User: The target is a DUF2007 domain-containing protein from Pseudomonadota.

Target sequence: MKKLYSSDDHVELQLLKSKLAEEGIICFLKNEAPPAAGEIPPVMAQPELWVIEDQDYAKAMTILQSEMKRLREPRTAWRCPQCGERLEGQFDVCWKCGHSRT

Starting minibinder: NGFGLRLLSEGAFLIEHRVRGRRYRFSIFIDANGNVIVSARKASPELAEKAYELAREMYRSPEYRRDPRKAIVKLGRKLMEEVEKEAQ

Folding the sequences together gives this model.
């Protein structure tokens, strides 16, 4: 088993684990938080994502890095064409009417 | 006025609400079996649990199956109300 990534965002790790599973790569989470987790206290070990089979590590890391790039891509502010609301670039669905930028 | 909403992937989304300079941020993941995970920033354990309960209610609703985006927006409104109660 090899460690791929650690994060205090348990959902981010679940998203990445799910993405790797779509590619046939089996992953394991260490230090899982409860299903409804607030801020992780500083003294607790962070959640970690691990690949089970060592031979999957290189492919898993490539997929992970591509997914992280997608999630962190800078985006400009926009206006909802349906209702006119101004939205920060990091948000891609209008809170008022549900229109998605993409 | 409103809240921030981002779709991360199918079944994964982010809700953010800023109240008095505090950024409440909820990452939510729902798998194909309806298991819900919530990771909240700046929120109490009680508010994180409420977000979890609201997301489970949403998953089970006919609205989520018909129009997931509208259902998530509705969840965001309910969660914004809960954030306002905690922030008072």
């Amino acid at each position: 088993m090899k460690k791929l990534y650690s994060s205090d965002d348990h959902v981010e790790l679940q998203l990445l684990k799910s993405k790797l599973a779509e590619e046939g790569i089996i992953c394991f989470l260490k230090n899982e938080a409860p299903p409804a987790a607030g801020e992780i206290p500083p003294v607790m070990a962070q959640p970690e994502l691990w690949v089970i089979e060592d031979q999957d590590y290189a492919k898993a890391m490539t997929i992970l890095q591509s997914e992280m790039k997608r999630l962190r891509e800078p985006r400009t502010a926009w206006r909802c064409p349906q209702c006119g609301e101004r939205l920060e670039g990091q948000f891609d669905v209008c809170w008022k009417c549900g229109h998605s930028r993409t | 006025n409103g809240f921030g909403l981002r779709l991360l992937s199918e079944g994964a989304f982010l809700i953010e609400h800023r109240v008095r300079g505090r950024r409440y941020r909820f990452s939510i993941f729902i798998d194909a079996n309806g298991n819900v995970i919530v990771s909240a920033r700046k929120a109490s354990p009680e508010l994180a649990e409420k977000a979890y309960e609201l997301a489970r209610e949403m998953y089970r609703s006919p609205e989520y199956r018909r129009d997931p985006r509208k259902a998530i927006v509705k969840l965001g409104r309910k969660l914004m109300e809960e954030v306002e109660k905690e922030a008072q």

Reply: All structures here, and every gain or loss in binding, are computed predictions that no measurement has confirmed.

User: What does the binder mutation F29S do?

Reply: It underperforms the starting design in silico by a wide margin. F29, on the binder's third strand, rests against the target's helical V11 and Q14. With serine, no reliable complex is predicted, which suggests that this patch needs a large nonpolar side chain.

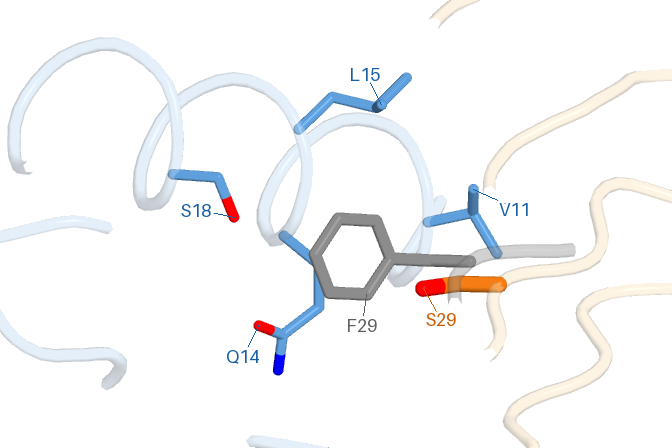
F29S near target V11, Q14, L15 and S18, with the old side chain gray, the new one orange and target residues blue. Throughout, dashed lines are the polar contacts of just the one model drawn; the discussion ignores those that don't recur across predictions.

User: How about K42L, in the loop after the fourth strand?

Reply: This also underperforms badly in silico. K42 hydrogen-bonds through its backbone to target E39, whereas leucine makes no lasting contact. The bond from binder S27 to target D9 disappears too. Lysine may suit these acidic surroundings better than a hydrocarbon does.

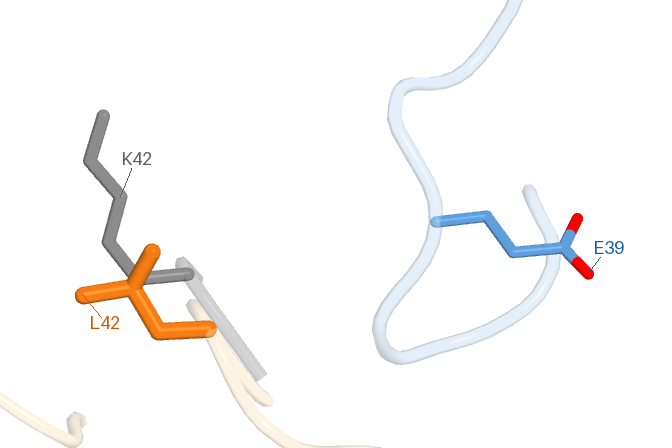
K42L beside target E39.

User: And L5A, on the first strand?

Reply: In silico, it underperforms the start. Alanine keeps the backbone hydrogen bonds to target D92 and V93 but loses leucine's side-chain contact with V93. Strand pairing apparently benefits from nonpolar packing alongside it.

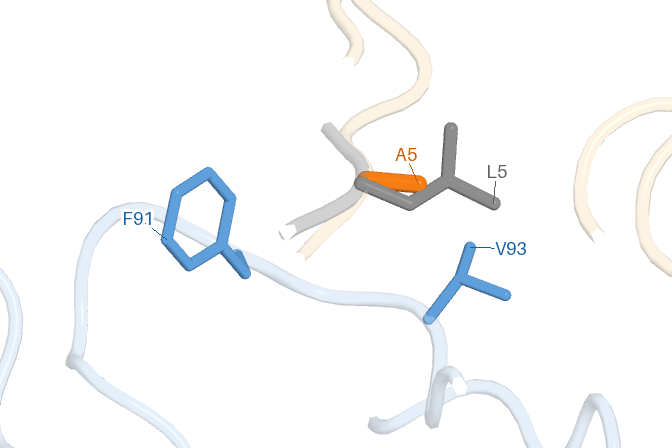
L5A with target F91 and V93.

User: What happens with K42I?

Reply: Isoleucine underperforms in silico, though less severely than leucine. The backbone bond to target E39 again goes, as does the one between binder V38 and target P35. Both hydrophobic replacements seem to unsettle the pairing with this loop, so the start remains the running best.

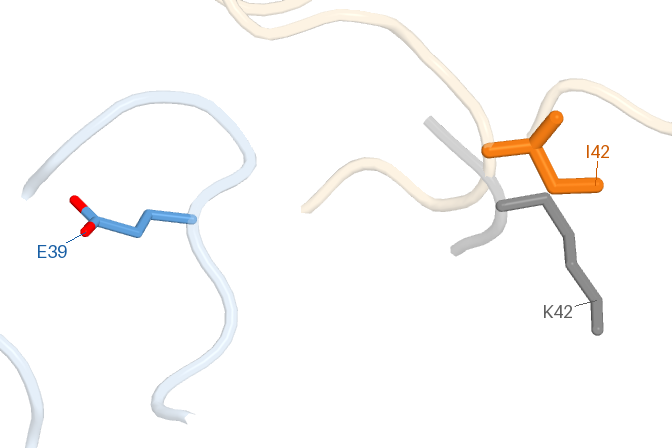
K42I beside target E39.

User: The next step combines N1G/L7R/S39R. How does it fare?

Reply: It outperforms the start in silico and becomes the running best. On the fourth strand, S39 only touches target V11. R39 forms a salt bridge with target D8, hydrogen-bonds to the backbone of D8, G38 and E39, and lies against D9, H10, V11 and P41. A long, positive side chain plausibly suits this acidic region.

R7 keeps the backbone bond to target D92 but gives up leucine's contact with V93, while position 1 only grazes target W95 either way. Elsewhere, binder R18 and R41 gain salt bridges to target E88 and D9. The mutations arrive together, so none can take sole credit.

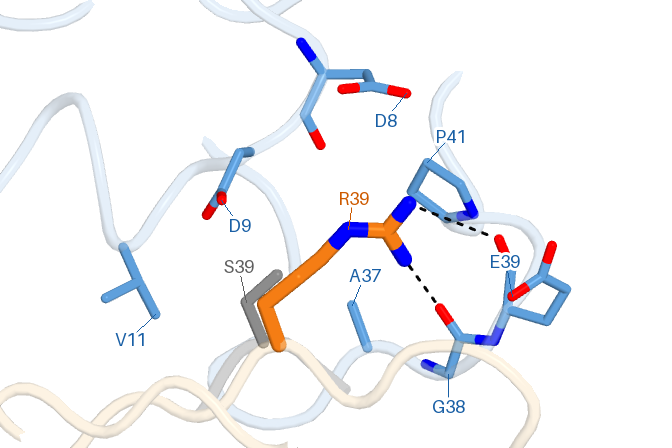
S39R among target D8, D9, V11, G38, E39 and P41.

User: What comes of R39S/A40K/A48V?

Reply: The trio heavily underperforms the running best in silico. S39 hydrogen-bonds to target D9 and the backbone of H10 and V11, but the salt bridge to D8 is gone. K40 loses alanine's backbone pairing with target A37 and E39, and V48, in the first helix, loses contact with target A36 and A37. Larger residues may crowd that loop, though this step cannot separate the causes.

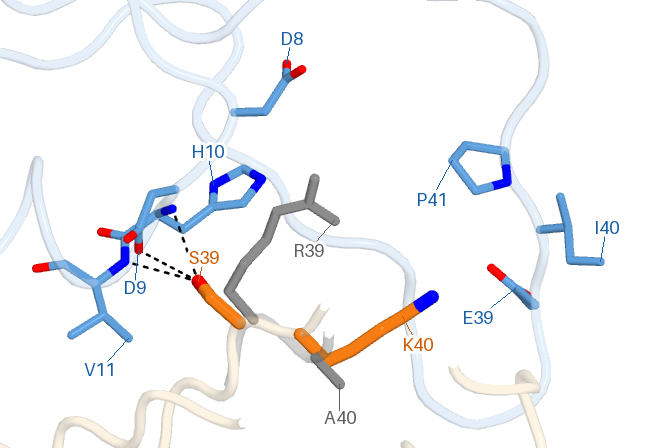
R39S/A40K with target D8, D9, H10, V11 and E39.

User: What about R69H, in the third helix?

Reply: R69H outperforms the running best in silico and is carried forward. Arginine touches target S100, whereas histidine settles against V93 and G98. Binder L5 also gains contact with target W95, and binder R39 with target A37. The compact ring may simply fit this surface more closely.

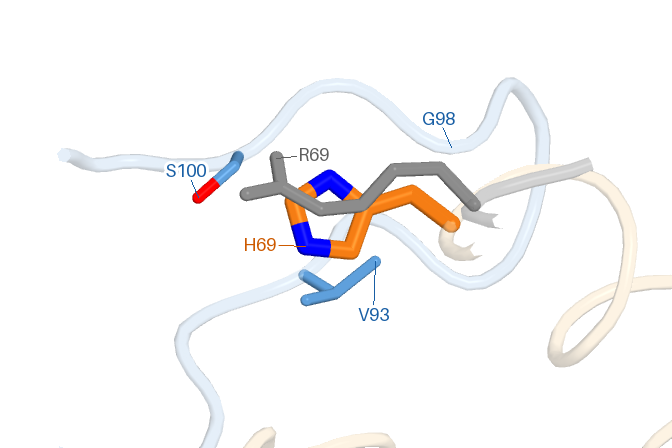
R69H near target V93, G98 and S100.

User: How does R7H/R18Q/A43G compare?

Reply: It underperforms sharply in silico. H7 retains the backbone bond to target D92, but Q18 loses the salt bridge to target E88, and G43 loses the backbone pairing with target E39. Binder R39 also lets go of target A37, G38 and E39. Lost charge and a more flexible loop could both contribute.

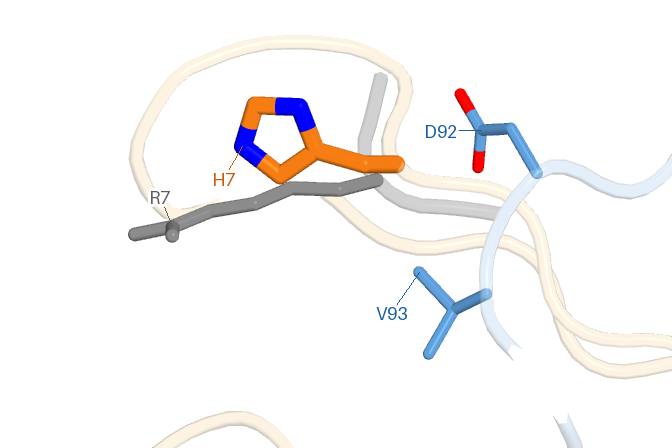
R7H beside target D92 and V93.

User: What does tyrosine do at position 5, in L5Y?

Reply: In silico, it underperforms by a large margin. Y5 still pairs with target D92 and V93 and touches V93, but leucine's contact with W95 is lost, along with the bond from binder R7 to D92. With alanine also faring poorly, the site seems to prefer a medium-sized aliphatic residue.

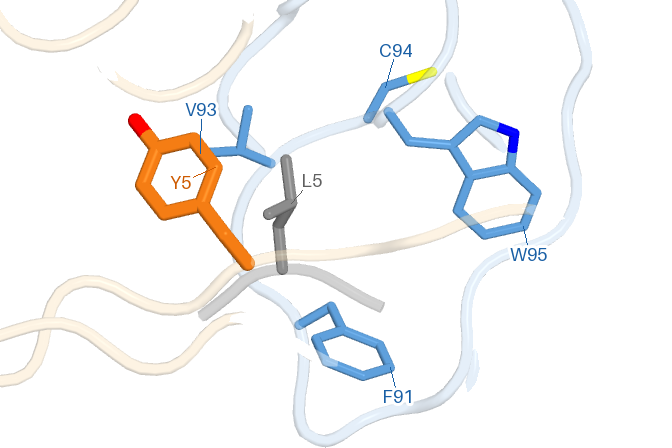
L5Y with target F91, V93, C94 and W95.

User: And R39F/A40V/A48T?

Reply: This set underperforms the running best in silico. F39 lies along target D8 through V11, but its ring cannot supply arginine's hydrogen bonds. V40 loses the backbone pairing with target A37 and E39, and T48 loses alanine's light contact with the same loop. Binder V38 also unpairs from target P35 and A37, so the loss probably involves the whole strand edge.

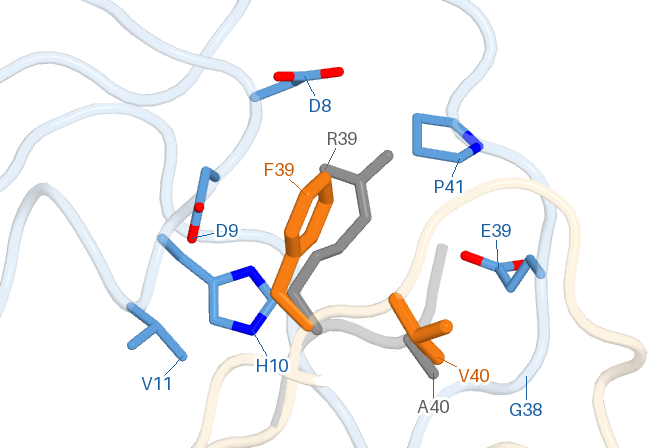
R39F/A40V with target D8, D9, H10, V11, G38 and E39.

User: What is the result of E16Q/R18H/I37L?

Reply: It underperforms in silico as well. On the second strand, Q16 keeps the contact with target F91, but H18 loses the salt bridge to target E88. On the fourth, L37 still meets target H10, Q14 and P35 but no longer V11. Either loss could matter.

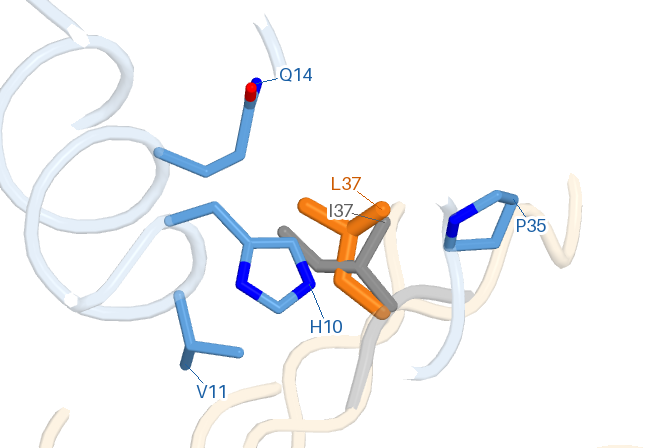
I37L with target H10, V11, Q14 and P35.

User: What does A40K do by itself?

Reply: Even alone, it greatly underperforms in silico. Lysine touches target G38, but the backbone bonds to A37 and E39 vanish, as does the bond from binder V38 to A37. Since valine also accompanies lost pairing, a small residue is probably needed for the backbones to meet. This mutation could account for much of the drop with R39S/A40K/A48V.

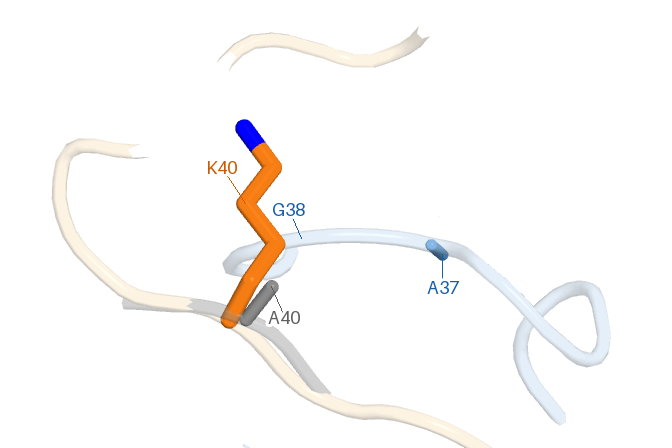
A40K beside target A37 and G38.

User: How about E49D, in the first helix?

Reply: It performs about the same in silico, and the running best keeps E49. Both acidic residues only brush target A36, so shortening the side chain changes little.

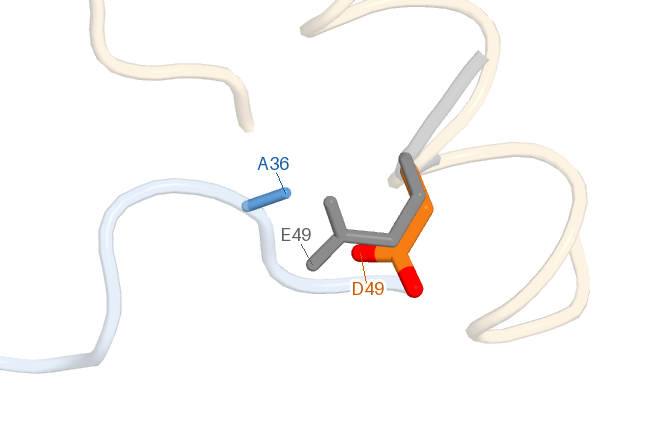
E49D near target A36.

User: What happens with R41K, on the fourth strand?

Reply: Lysine underperforms arginine in silico. In the running best, R41 forms a salt bridge with target D8, while K41 merely grazes target E39. Binder I37 also loses contact with target V11 and P35. The charge is unchanged, so arginine's reach and its broad hydrogen-bonding group are the likely difference.

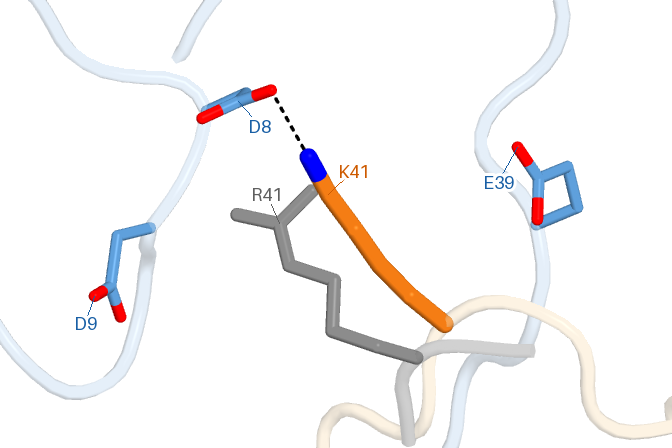
R41K with target D8, D9 and E39.

User: And V73I, in the third helix?

Reply: In silico, V73I underperforms the running best. Valine sits against target W95, whereas isoleucine meets V93 and G98 instead, and binder L5 loses W95 too. Binder H69 and R77 gain hydrogen bonds to the target's backbone, but these apparently do not offset the disturbed packing around the tryptophan.

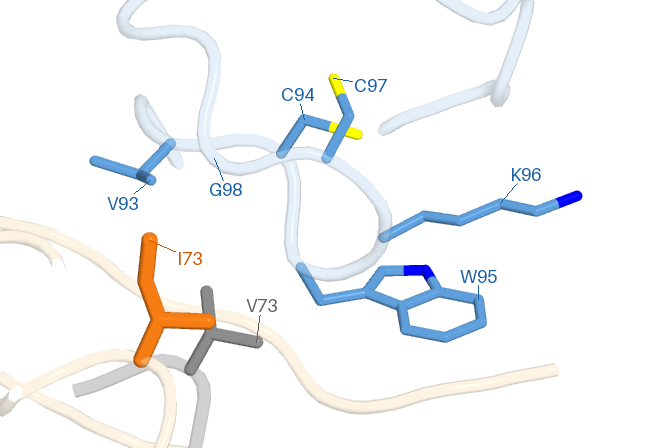
V73I with target V93, W95 and G98.

User: What does R7N do?

Reply: It underperforms markedly in silico. Asparagine keeps the backbone bond to target D92, and the losses appear farther away, where binder residues 37 to 39 lose contact with target H10. Removing a positive charge near D92 or weakening the strand might play a part, but the local contacts do not explain the result.

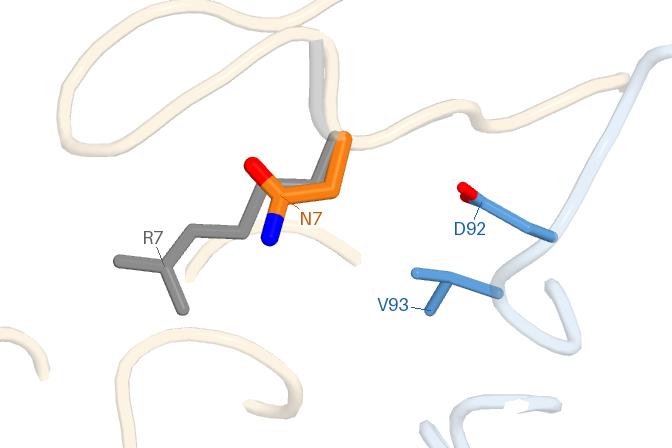
R7N beside target D92 and V93.

User: What about its neighbor, with L8A?

Reply: L8A underperforms the running best in silico by a wide gap. L8 nestles against target L15 and L71, and its backbone hydrogen-bonds to target R70. With alanine, the complex cannot be modelled with confidence, suggesting that leucine is a hydrophobic anchor between those helices.

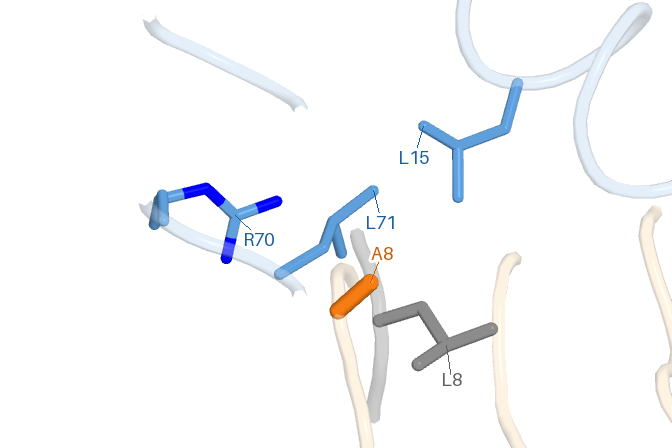
L8A, laid onto the earlier design's pose, with target L15, R70 and L71.

User: Which design is best overall, and what does this target want from a binder?

Reply: The best carries N1G/L7R/S39R/R69H. It outperforms the start in silico, and its interface is predicted with confidence.

Final sequence: GGFGLRRLSEGAFLIEHRVRGRRYRFSIFIDANGNVIVRARKASPELAEKAYELAREMYRSPEYRRDPHKAIVKLGRKLMEEVEKEAQ

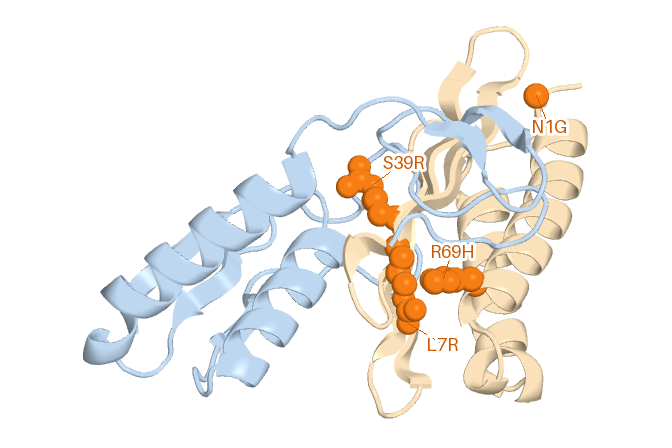
The final complex, with the target pale blue, the binder pale orange and side chains that differ from the start as orange spheres.

The predictions favor backbone pairing along both the binder's first and fourth strands. The first pairs with target D92 and V93, while the fourth and its following loop pair with target P35, A37 and E39. That second pairing does best with a small alanine at binder position 40 and with lysine, rather than leucine or isoleucine, at 42.

They also favor well-fitted hydrophobic side chains. Binder L8 and F29 cover the target's helical surface around Q14, L15 and L71, with binder I37 nearby on target H10 and V11. Around target V93 and W95, the preferred binder residues are a medium-sized L5, a compact H69 and V73.

Arginine is favored near the target's acidic residues. Binder R41 by target D8 and binder R7 by target D92 each beat a single replacement, while the support for R39 by the target's D8 and R18 by its E88 comes only from combined mutations. Binder position 49 accepts either acidic residue.

The predictions argue against shrinking binder positions 8 and 29, enlarging 40 or 73, moving to a much smaller or bulkier residue at 5, and assuming that lysine can stand in for arginine at 41.